Q: The target is the small subunit of bacterial molybdopterin converting factor: MVKVTVKLFATLQTGRFEIRNEEFEDGVTVNDVMCKYGLTKGQVLLILINGRHADYETPLAQGDTVALFPPIGGG

The starting antibody Fv is: VH: EVQLVESGGGLVQPGGSLRLSCAASGFTFSYYEMNWVRQAPGKGLEWVANINAYDGEQYYVDSVRGRFTISRDNAKNSLYLQMNSLRAEDTAVYYCARTDYRRETATIVGMAYWGQGTLVTVSS VL: DIQMTQSPSTLSASVGDRVTITCRASQSIHKWLAWYQQKPRKAPKLLIYKASNLQSGVPSRFSGSGSGTEFTLTISSLQPDDFATYYCQQLDMPPYTFGGGTKVEIK

Predicted complex (target, then binder):
């Protein structure tokens, strides 16, 4: 199990949260975290892990902070 | 079409100050992280500073930290670089550049759109 | 700061040659590397992003490879339009450091 801090920005917070501490199984990816919260790939524009750029398939490690950002300005 | 137009370059003495502007058009400026990149005559590219779109956080190359301030005015579609305590080594063409990303993969791309640059000369 | 070391600094080649340019990072930048072409008195043009992805409008003779700390830009058959200086840039984290450049001169 790995402990991860999940931060959601702007419209991603609606019906969810701003920041949450979570536990996931080893090998968890950014996409797995998104699926837990009902987030689809079209809803996320930028992914940072500990302030560094990442993608949907990047695995999370113990103590990571993942930040998810939506497209700014709704369509 | 995306356009970035720098202005404010010129001749200044060491220790002086100068303010660069970058006027943006053809895209929603407030959505994008913006960068200053400089190139000394006959030399390579040097990333100088950026300001992100989400919370306005700023990063600087060490050689300018404490002397340069990047800022933006989203209402005016403008990026700025306030340069203080200028040195001869700050002589360069200064480019404004937009950070791009691939929406399909939510991944950083790089700088696909650049201005034409504005020359800053720091000389006695 | 992540240092980017680019080699060679200058190379001479003939039209039709295969050209290879190398960029080395001081620490892993995963795949977050871009390649740019710059012609005299012009702004840089993005060629390759995420180490190996071709930017729209860039000829297919350009390709990129590598991950971690070692990256390569290849021009499979050099054309007259490819006379330029090439830069790599890491985009893993600020400061977004450039390599020192490679000037490609046509013999």
């Amino acid at each position: 199990m790995v402990k991860v801090t999940v931060k959601l920005f702007a419209t991603l917070q609606t019906g969810r949260f701003e920041i949450r501490n979570e536990e996931f199984e080893d090998g968890v990816t950014v996409n797995d975290v998104m699926c837990k919260y009902g987030l689809t790939k079209g809803q996320v524009l930028l992914i940072l892990i500990n302030g560094r750029h990442a993608d949907y398939e990047t695995p999370l490690a113990q103590g990571d902070t993942v930040a998810l950002f939506p497209p700014i300005g709704g369509g | 079409e995306v356009q970035l137009v720098e202005s404010g370059g010129g001749l200044v003495q060491p220790g002086g100050s100068l303010r660069l502007s970058c006027a943006a058009s053809g895209f929603t400026f407030s959505y994008y992280e913006m960068n200053w990149v400089r190139q000394a005559p006959g030399k390579g590219l040097e990333w100088v500073a950026n300001i992100n779109a989400y919370d306005g956080e700023q990063y600087y190359v060490d050689s300018v930290r404490g002397r340069f301030t990047i800022s933006r005015d989203n209402a005016k579609n403008s990026l700025y670089l306030q340069m203080n305590s200028l040195r001869a080594e700050d002589t360069a063409v200064y480019y404004c550049a937009r950070t791009d990303y691939r929406r399909e993969t939510a991944t950083i791309v790089g700088m696909a759109y650049w201005g034409q640059g504005t020359l800053v000369t720091v000389s006695s | 700061d992540i240092q980017m070391t680019q080699s060679p600094s200058t190379l001479s080649a003939s039209v039709g040659d295969r050209v290879t340019i190398t960029c080395r990072a001081s620490q892993s930048i995963h795949k977050w590397l871009a390649w740019y072409q710059q012609k005299p008195r012009k702004a840089p043009k993005l060629l390759i992003y995420k180490a190996s992805n071709l930017q729209s409008g860039v000829p297919s003779r350009f390709s990129g490879s590598g991950s971690g700390t070692e990256f390569t830009l290849t021009i499979s058959s050099l054309q007259p339009d490819d006379f330029a200086t090439y830069y790599c840039q890491q985009l893993d984290m600020p400061p977004y450091t450039f390599g020192g450049g490679t000037k490609v001169e046509i013999k």

A: Every structure and outcome here is a model's prediction, and none is a laboratory measurement.

Q: With each chain numbered sequentially, H: and L: marking the antibody's heavy and light chains, and target residues unprefixed, how does H:E104R + H:A106N + L:S28L fare?

A: Beforehand, H:E104 grazes Y56, H:A106 nestles against V44, L45, I47 and Y56, and the L:S28 backbone hydrogen-bonds to R52. The mutant ranks lower, so the starting design remains the baseline. No reliable binding arrangement emerges. Asparagine may be too large and polar for alanine's mostly hydrophobic niche, but the changes cannot be judged separately.

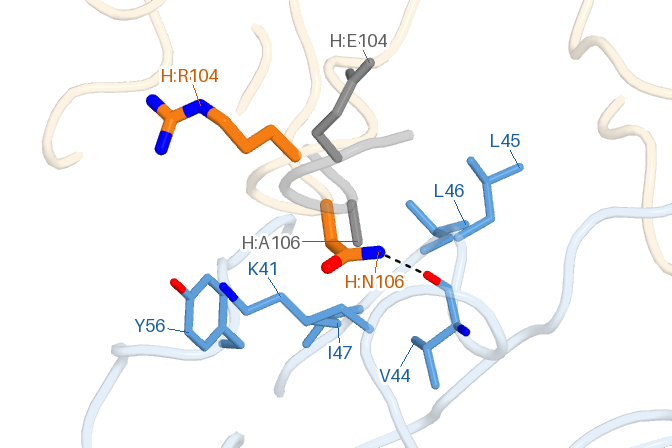
H:A106N and H:E104R near V44, L45, I47 and Y56, with old side chains gray, new ones orange and target residues blue. Only one of the repeated predictions is pictured each time, with dashes for its possible hydrogen bonds; a bond that most other predictions lack is treated as absent in the text.

Q: What about H:Y31H? This CDR-H1 tyrosine lies against I72 and G73 and hydrogen-bonds to the I72 backbone.

A: The change is predicted to be beneficial and enters the baseline. Histidine makes the same contacts with a smaller ring, while H:T107 slips away from D55. The contacts do not explain the gain.

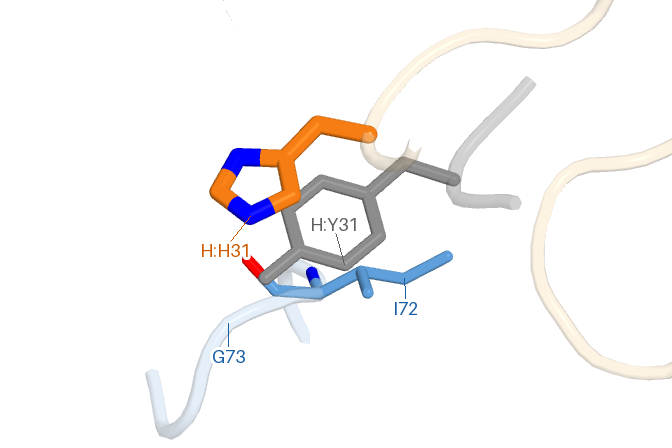
H:Y31H beside I72 and G73.

Q: In H:Y101R + L:D92G, the CDR-H3 tyrosine rests on L45 and L46, while the CDR-L3 aspartate forms a salt bridge with R52 and a backbone hydrogen bond with H53. What happens?

A: This mutant ranks higher, and both changes carry forward. H:R101 only brushes L45, L46 and H53, and L:G92 keeps the backbone bond without the salt bridge. H:T107 returns to D55 with a hydrogen bond and L:Q27 bonds to R52, while contacts fade between H:H31 and G73 and between H:R103 and P71. The loops may settle better overall, though neither change can take the credit alone.

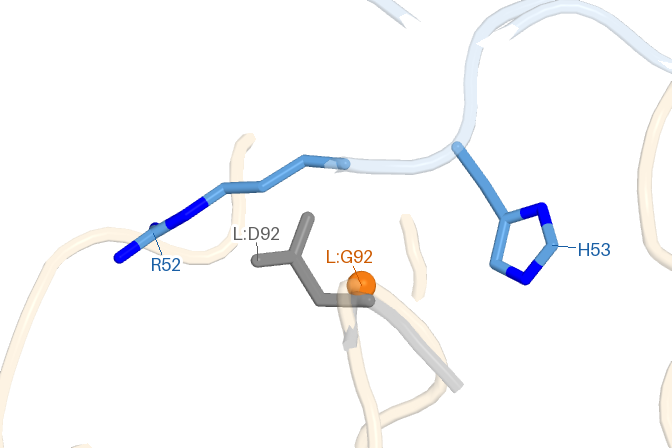
L:D92G beside R52 and H53.

Q: And H:H31F + H:I108T, where the histidine touches I72 and the CDR-H3 isoleucine leans on H53?

A: The pair is computed to be strongly unfavorable. H:F31 reaches I72 and G73, and H:T108 gains a hydrogen bond to H53, as does the L:L91 backbone. However, H:T105 loses its backbone bond to Y56 and H:T107 leaves D55. The new bonds apparently cannot make up for a loosened CDR-H3.

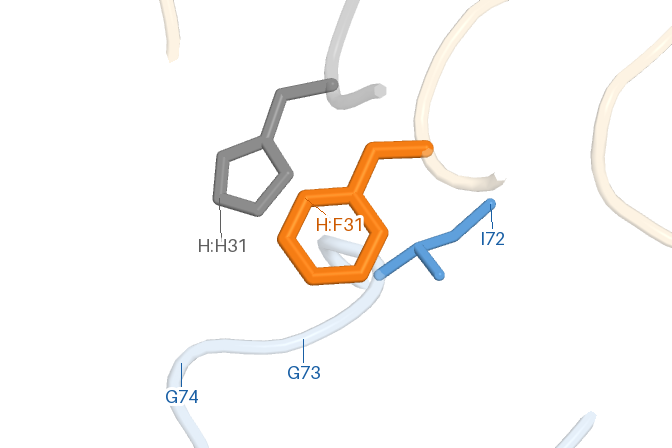
H:H31F near I72, G73 and G74.

Q: H:Y54 in CDR-H2 covers F69, P70 and I72, and L:L91 just skims H53. What does H:Y54N + L:L91Y do?

A: It ranks far lower, and the model cannot place the antibody with confidence. Asparagine probably covers that hydrophobic patch poorly, though a bulky tyrosine near H53 could also be responsible.

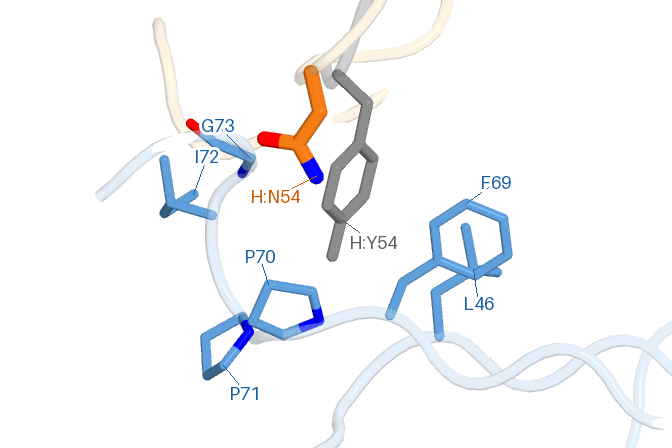
H:Y54N, overlaid on the earlier design's pose, near F69, P70 and I72.

Q: How about H:Y54W + H:T107R + L:G92T? Besides that same tyrosine, it replaces the threonine bonded to D55 and the glycine whose backbone pairs with H53.

A: The combination is predicted to be highly deleterious, with no dependable docking. Tryptophan stays aromatic and arginine could in principle pair with D55, but every replacement is larger, so crowding is a plausible cause.

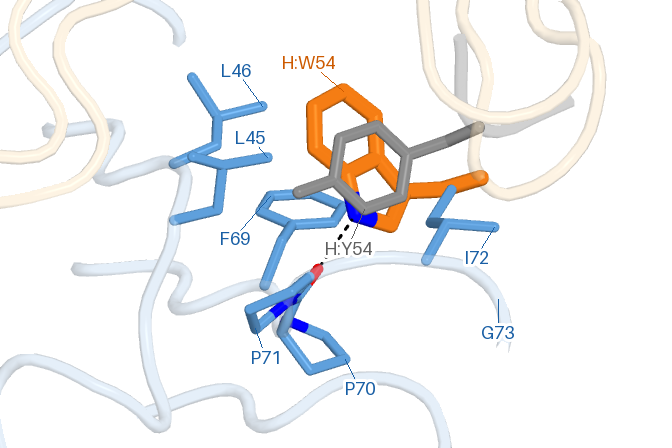
H:Y54W near L46, F69, P70 and I72.

Q: What of H:A106S alone, at the alanine tucked against L45, I47 and Y56?

A: The mutant is predicted to bind more weakly. Serine still touches I47 and Y56 and hydrogen-bonds to the backbone of V44 and L45. Those bonds may not repay the cost of taking a hydroxyl out of water. A preference for a small nonpolar residue would also fit the asparagine mutant.

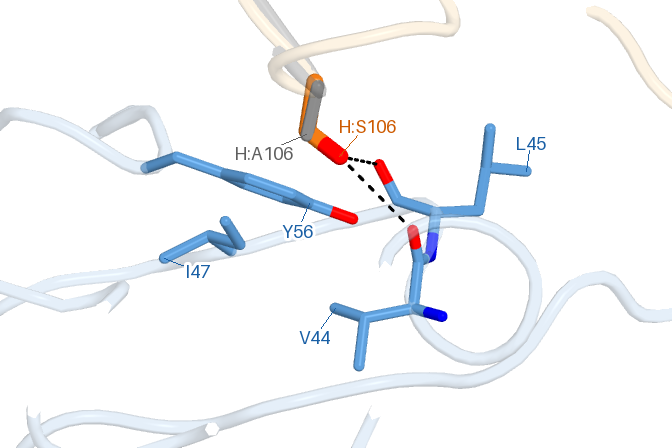
H:A106S among V44, L45, I47 and Y56.

Q: L:Y96 in CDR-L3 touches H53 and hydrogen-bonds to it. How does L:Y96Q compare?

A: It is predicted to be neutral, and the baseline keeps tyrosine. Glutamine hardly reaches H53, which suggests this bond is dispensable while other residues surround the histidine.

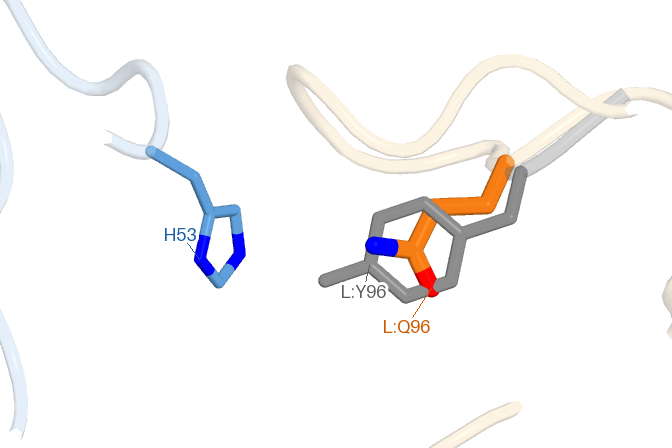
L:Y96Q beside H53.

Q: And H:R103Y, at a CDR-H3 arginine with only glancing contact to L45 and Y56?

A: This single change ranks much lower. Tyrosine settles on L45 and H:R101 on L46, but the hydrogen bonds from H:T105 to Y56 and H:T107 to D55 disappear, along with the salt bridge from L:K50 to E57. Despite touching little, arginine may support a loop position that allows these polar contacts.

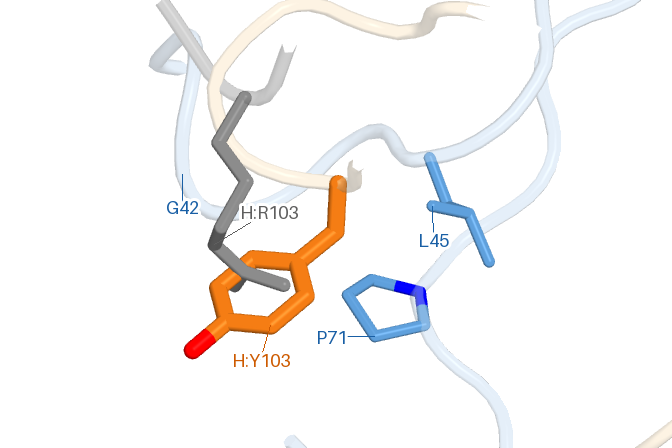
H:R103Y near G42, L45 and P71.

Q: H:T105N + H:I108V + L:K50N alters the threonine whose backbone bonds to Y56, the isoleucine on H53, and the CDR-L2 lysine paired with D55 and E57. What is the result?

A: It is computed to be very unfavorable. H:V108 still meets H53, but H:N105 only skirts D55 and Y56, and L:N50 has no lasting contact. H:T107 leaves D55 and L:Y96 loses its bond to H53. Extra packing on G73, L45 and L46 seems a poor exchange for the polar network around D55, although the changes share the blame in unknown proportions.

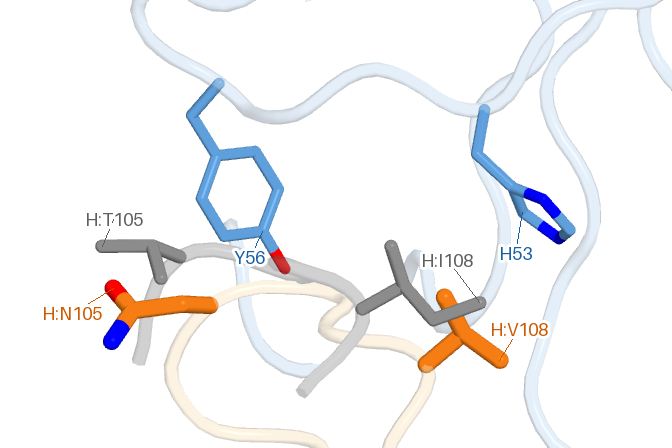
H:T105N and H:I108V with H53 and Y56.

Q: What about H:Y54K + H:R101V + H:R103V? The tyrosine lies over F69, P70 and I72, and both arginines lightly touch the area around L45.

A: The mutant ranks far below the baseline and yields no trustworthy complex. Lysine would bring a charge to a hydrophobic patch, and valines could reshape CDR-H3. Either might account for the drop.

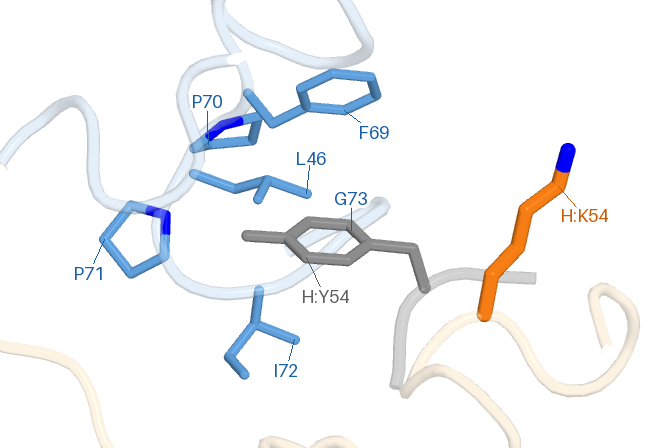
H:Y54K, overlaid on the earlier design's pose, near F69, P70 and I72.

Q: How does H:I108S do by itself, given that the isoleucine sits against H53?

A: It is predicted to be severely deleterious, leaving the binding arrangement uncertain. Small, polar serine probably cannot fill the space beside the histidine ring or brace the loop. The threonine and valine mutants fit that reading, though both carry other changes.

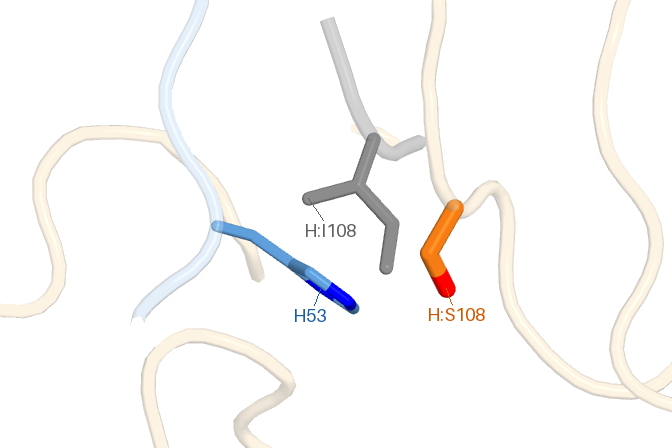
H:I108S beside H53.

Q: In H:G56N + H:R101Y, the CDR-H2 glycine has no stable target contact, and the arginine brushes L45, L46 and H53. Where does that rank?

A: Lower than the baseline. H:N56 stays clear of the target, and the restored tyrosine presses on L45, L46 and H53. Meanwhile H:T105 loses its bond to Y56 and H:T107 leaves D55. Closer packing near L45 may draw the loop away from these partners, but losing glycine's flexibility could matter too.

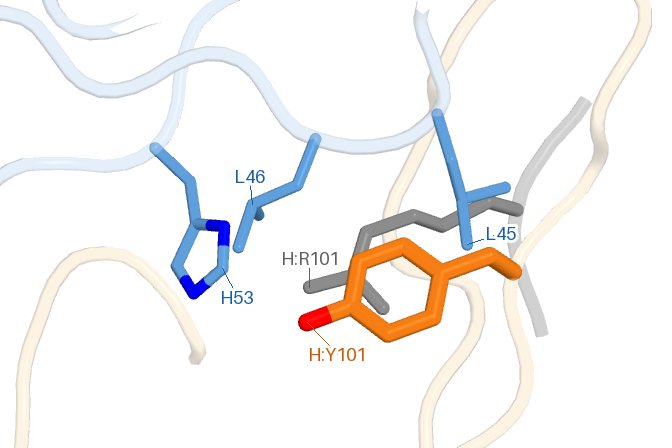
H:R101Y beside L45, L46 and H53.

Q: What does H:Y32E + H:E104D + H:T105S do? H:Y32 makes no steady contact, H:E104 grazes K41 and Y56, and H:T105 bonds to Y56 through the backbone.

A: It is computed to be favorable and becomes the baseline. H:E32 stays off the target, H:D104 remains peripheral, and H:S105 preserves the backbone bond. With the contacts essentially unchanged, neither the cause nor the responsible change is evident.

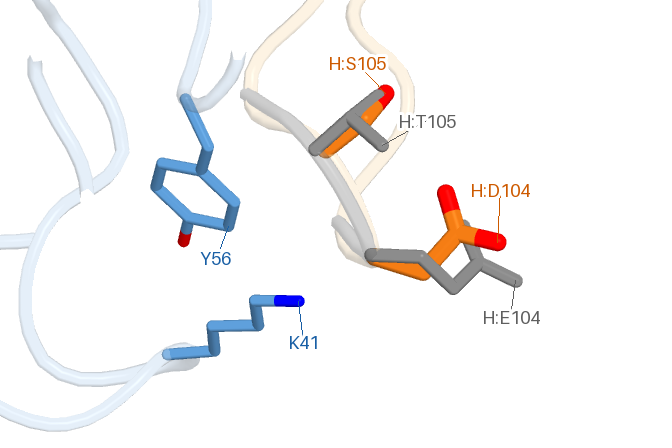
H:T105S and H:E104D near K41 and Y56.

Q: And H:S105A + H:I108Y, replacing the serine bonded to Y56 and the isoleucine against H53?

A: The pair ranks much lower, with no convincing placement on the target. Alanine could still make a backbone bond, so suspicion falls more on tyrosine crowding H53, though that is not isolated.

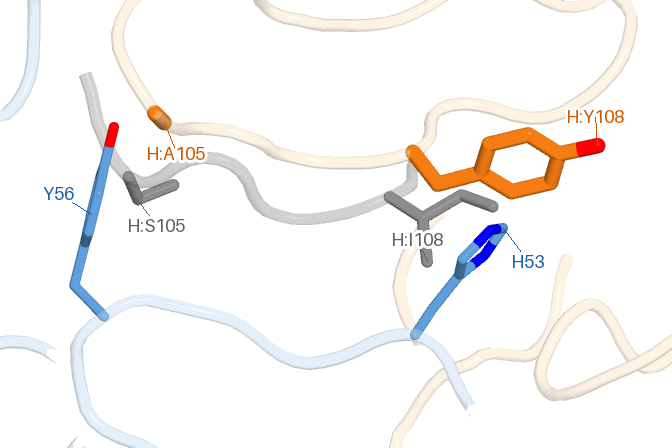
H:S105A and H:I108Y near H53 and Y56.

Q: Which design is best overall?

A: The one carrying H:Y31H + H:Y32E + H:Y101R + H:E104D + H:T105S + L:D92G. It ranks far higher than the start, and its predicted interface is moderately confident.

Its sequence is: VH: EVQLVESGGGLVQPGGSLRLSCAASGFTFSHEEMNWVRQAPGKGLEWVANINAYDGEQYYVDSVRGRFTISRDNAKNSLYLQMNSLRAEDTAVYYCARTDRRRDSATIVGMAYWGQGTLVTVSS VL: DIQMTQSPSTLSASVGDRVTITCRASQSIHKWLAWYQQKPRKAPKLLIYKASNLQSGVPSRFSGSGSGTEFTLTISSLQPDDFATYYCQQLGMPPYTFGGGTKVEIK

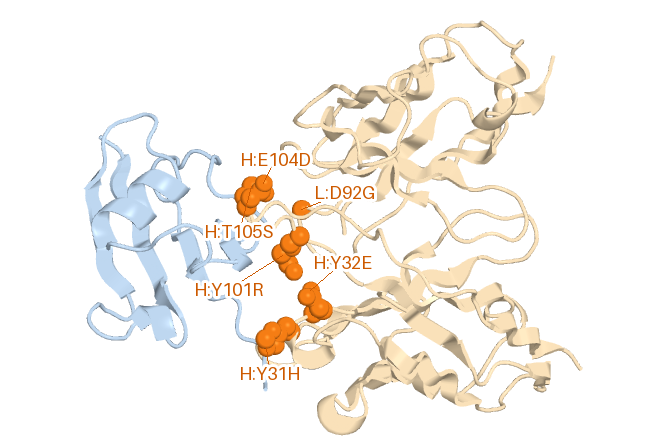
The whole final complex, with the target pale blue, the antibody pale orange and side chains that differ from the start as orange spheres.

Q: What does this target want from a binder?

A: The predictions favor a close fit along the loop from R52 to E57. H53 suits an aliphatic neighbor the size of H:I108, alongside L:W32 and the backbone of L:G92, while the bond from L:Y96 appears optional. D55 and E57 are met by a positive charge at L:K50, D55 also by the H:T107 hydroxyl, and Y56 by the backbone of a small residue such as H:S105. R52 can be held by hydrogen bonds from L:Q27 and L:S28 without the original salt bridge.

On the hydrophobic side, they favor small, nonpolar H:A106 against L45, I47 and Y56, and histidine at H:31 beside I72 and G73. Tyrosine at H:54, over L46 and F69, looks worth keeping, although its replacements all come with other changes.

They argue against polar residues at H:106, resizing H:I108, and tyrosine in place of H:R103. Above all, they disfavor extra packing near L45 and L46 that comes at the expense of the hydrogen bonds to D55 and Y56.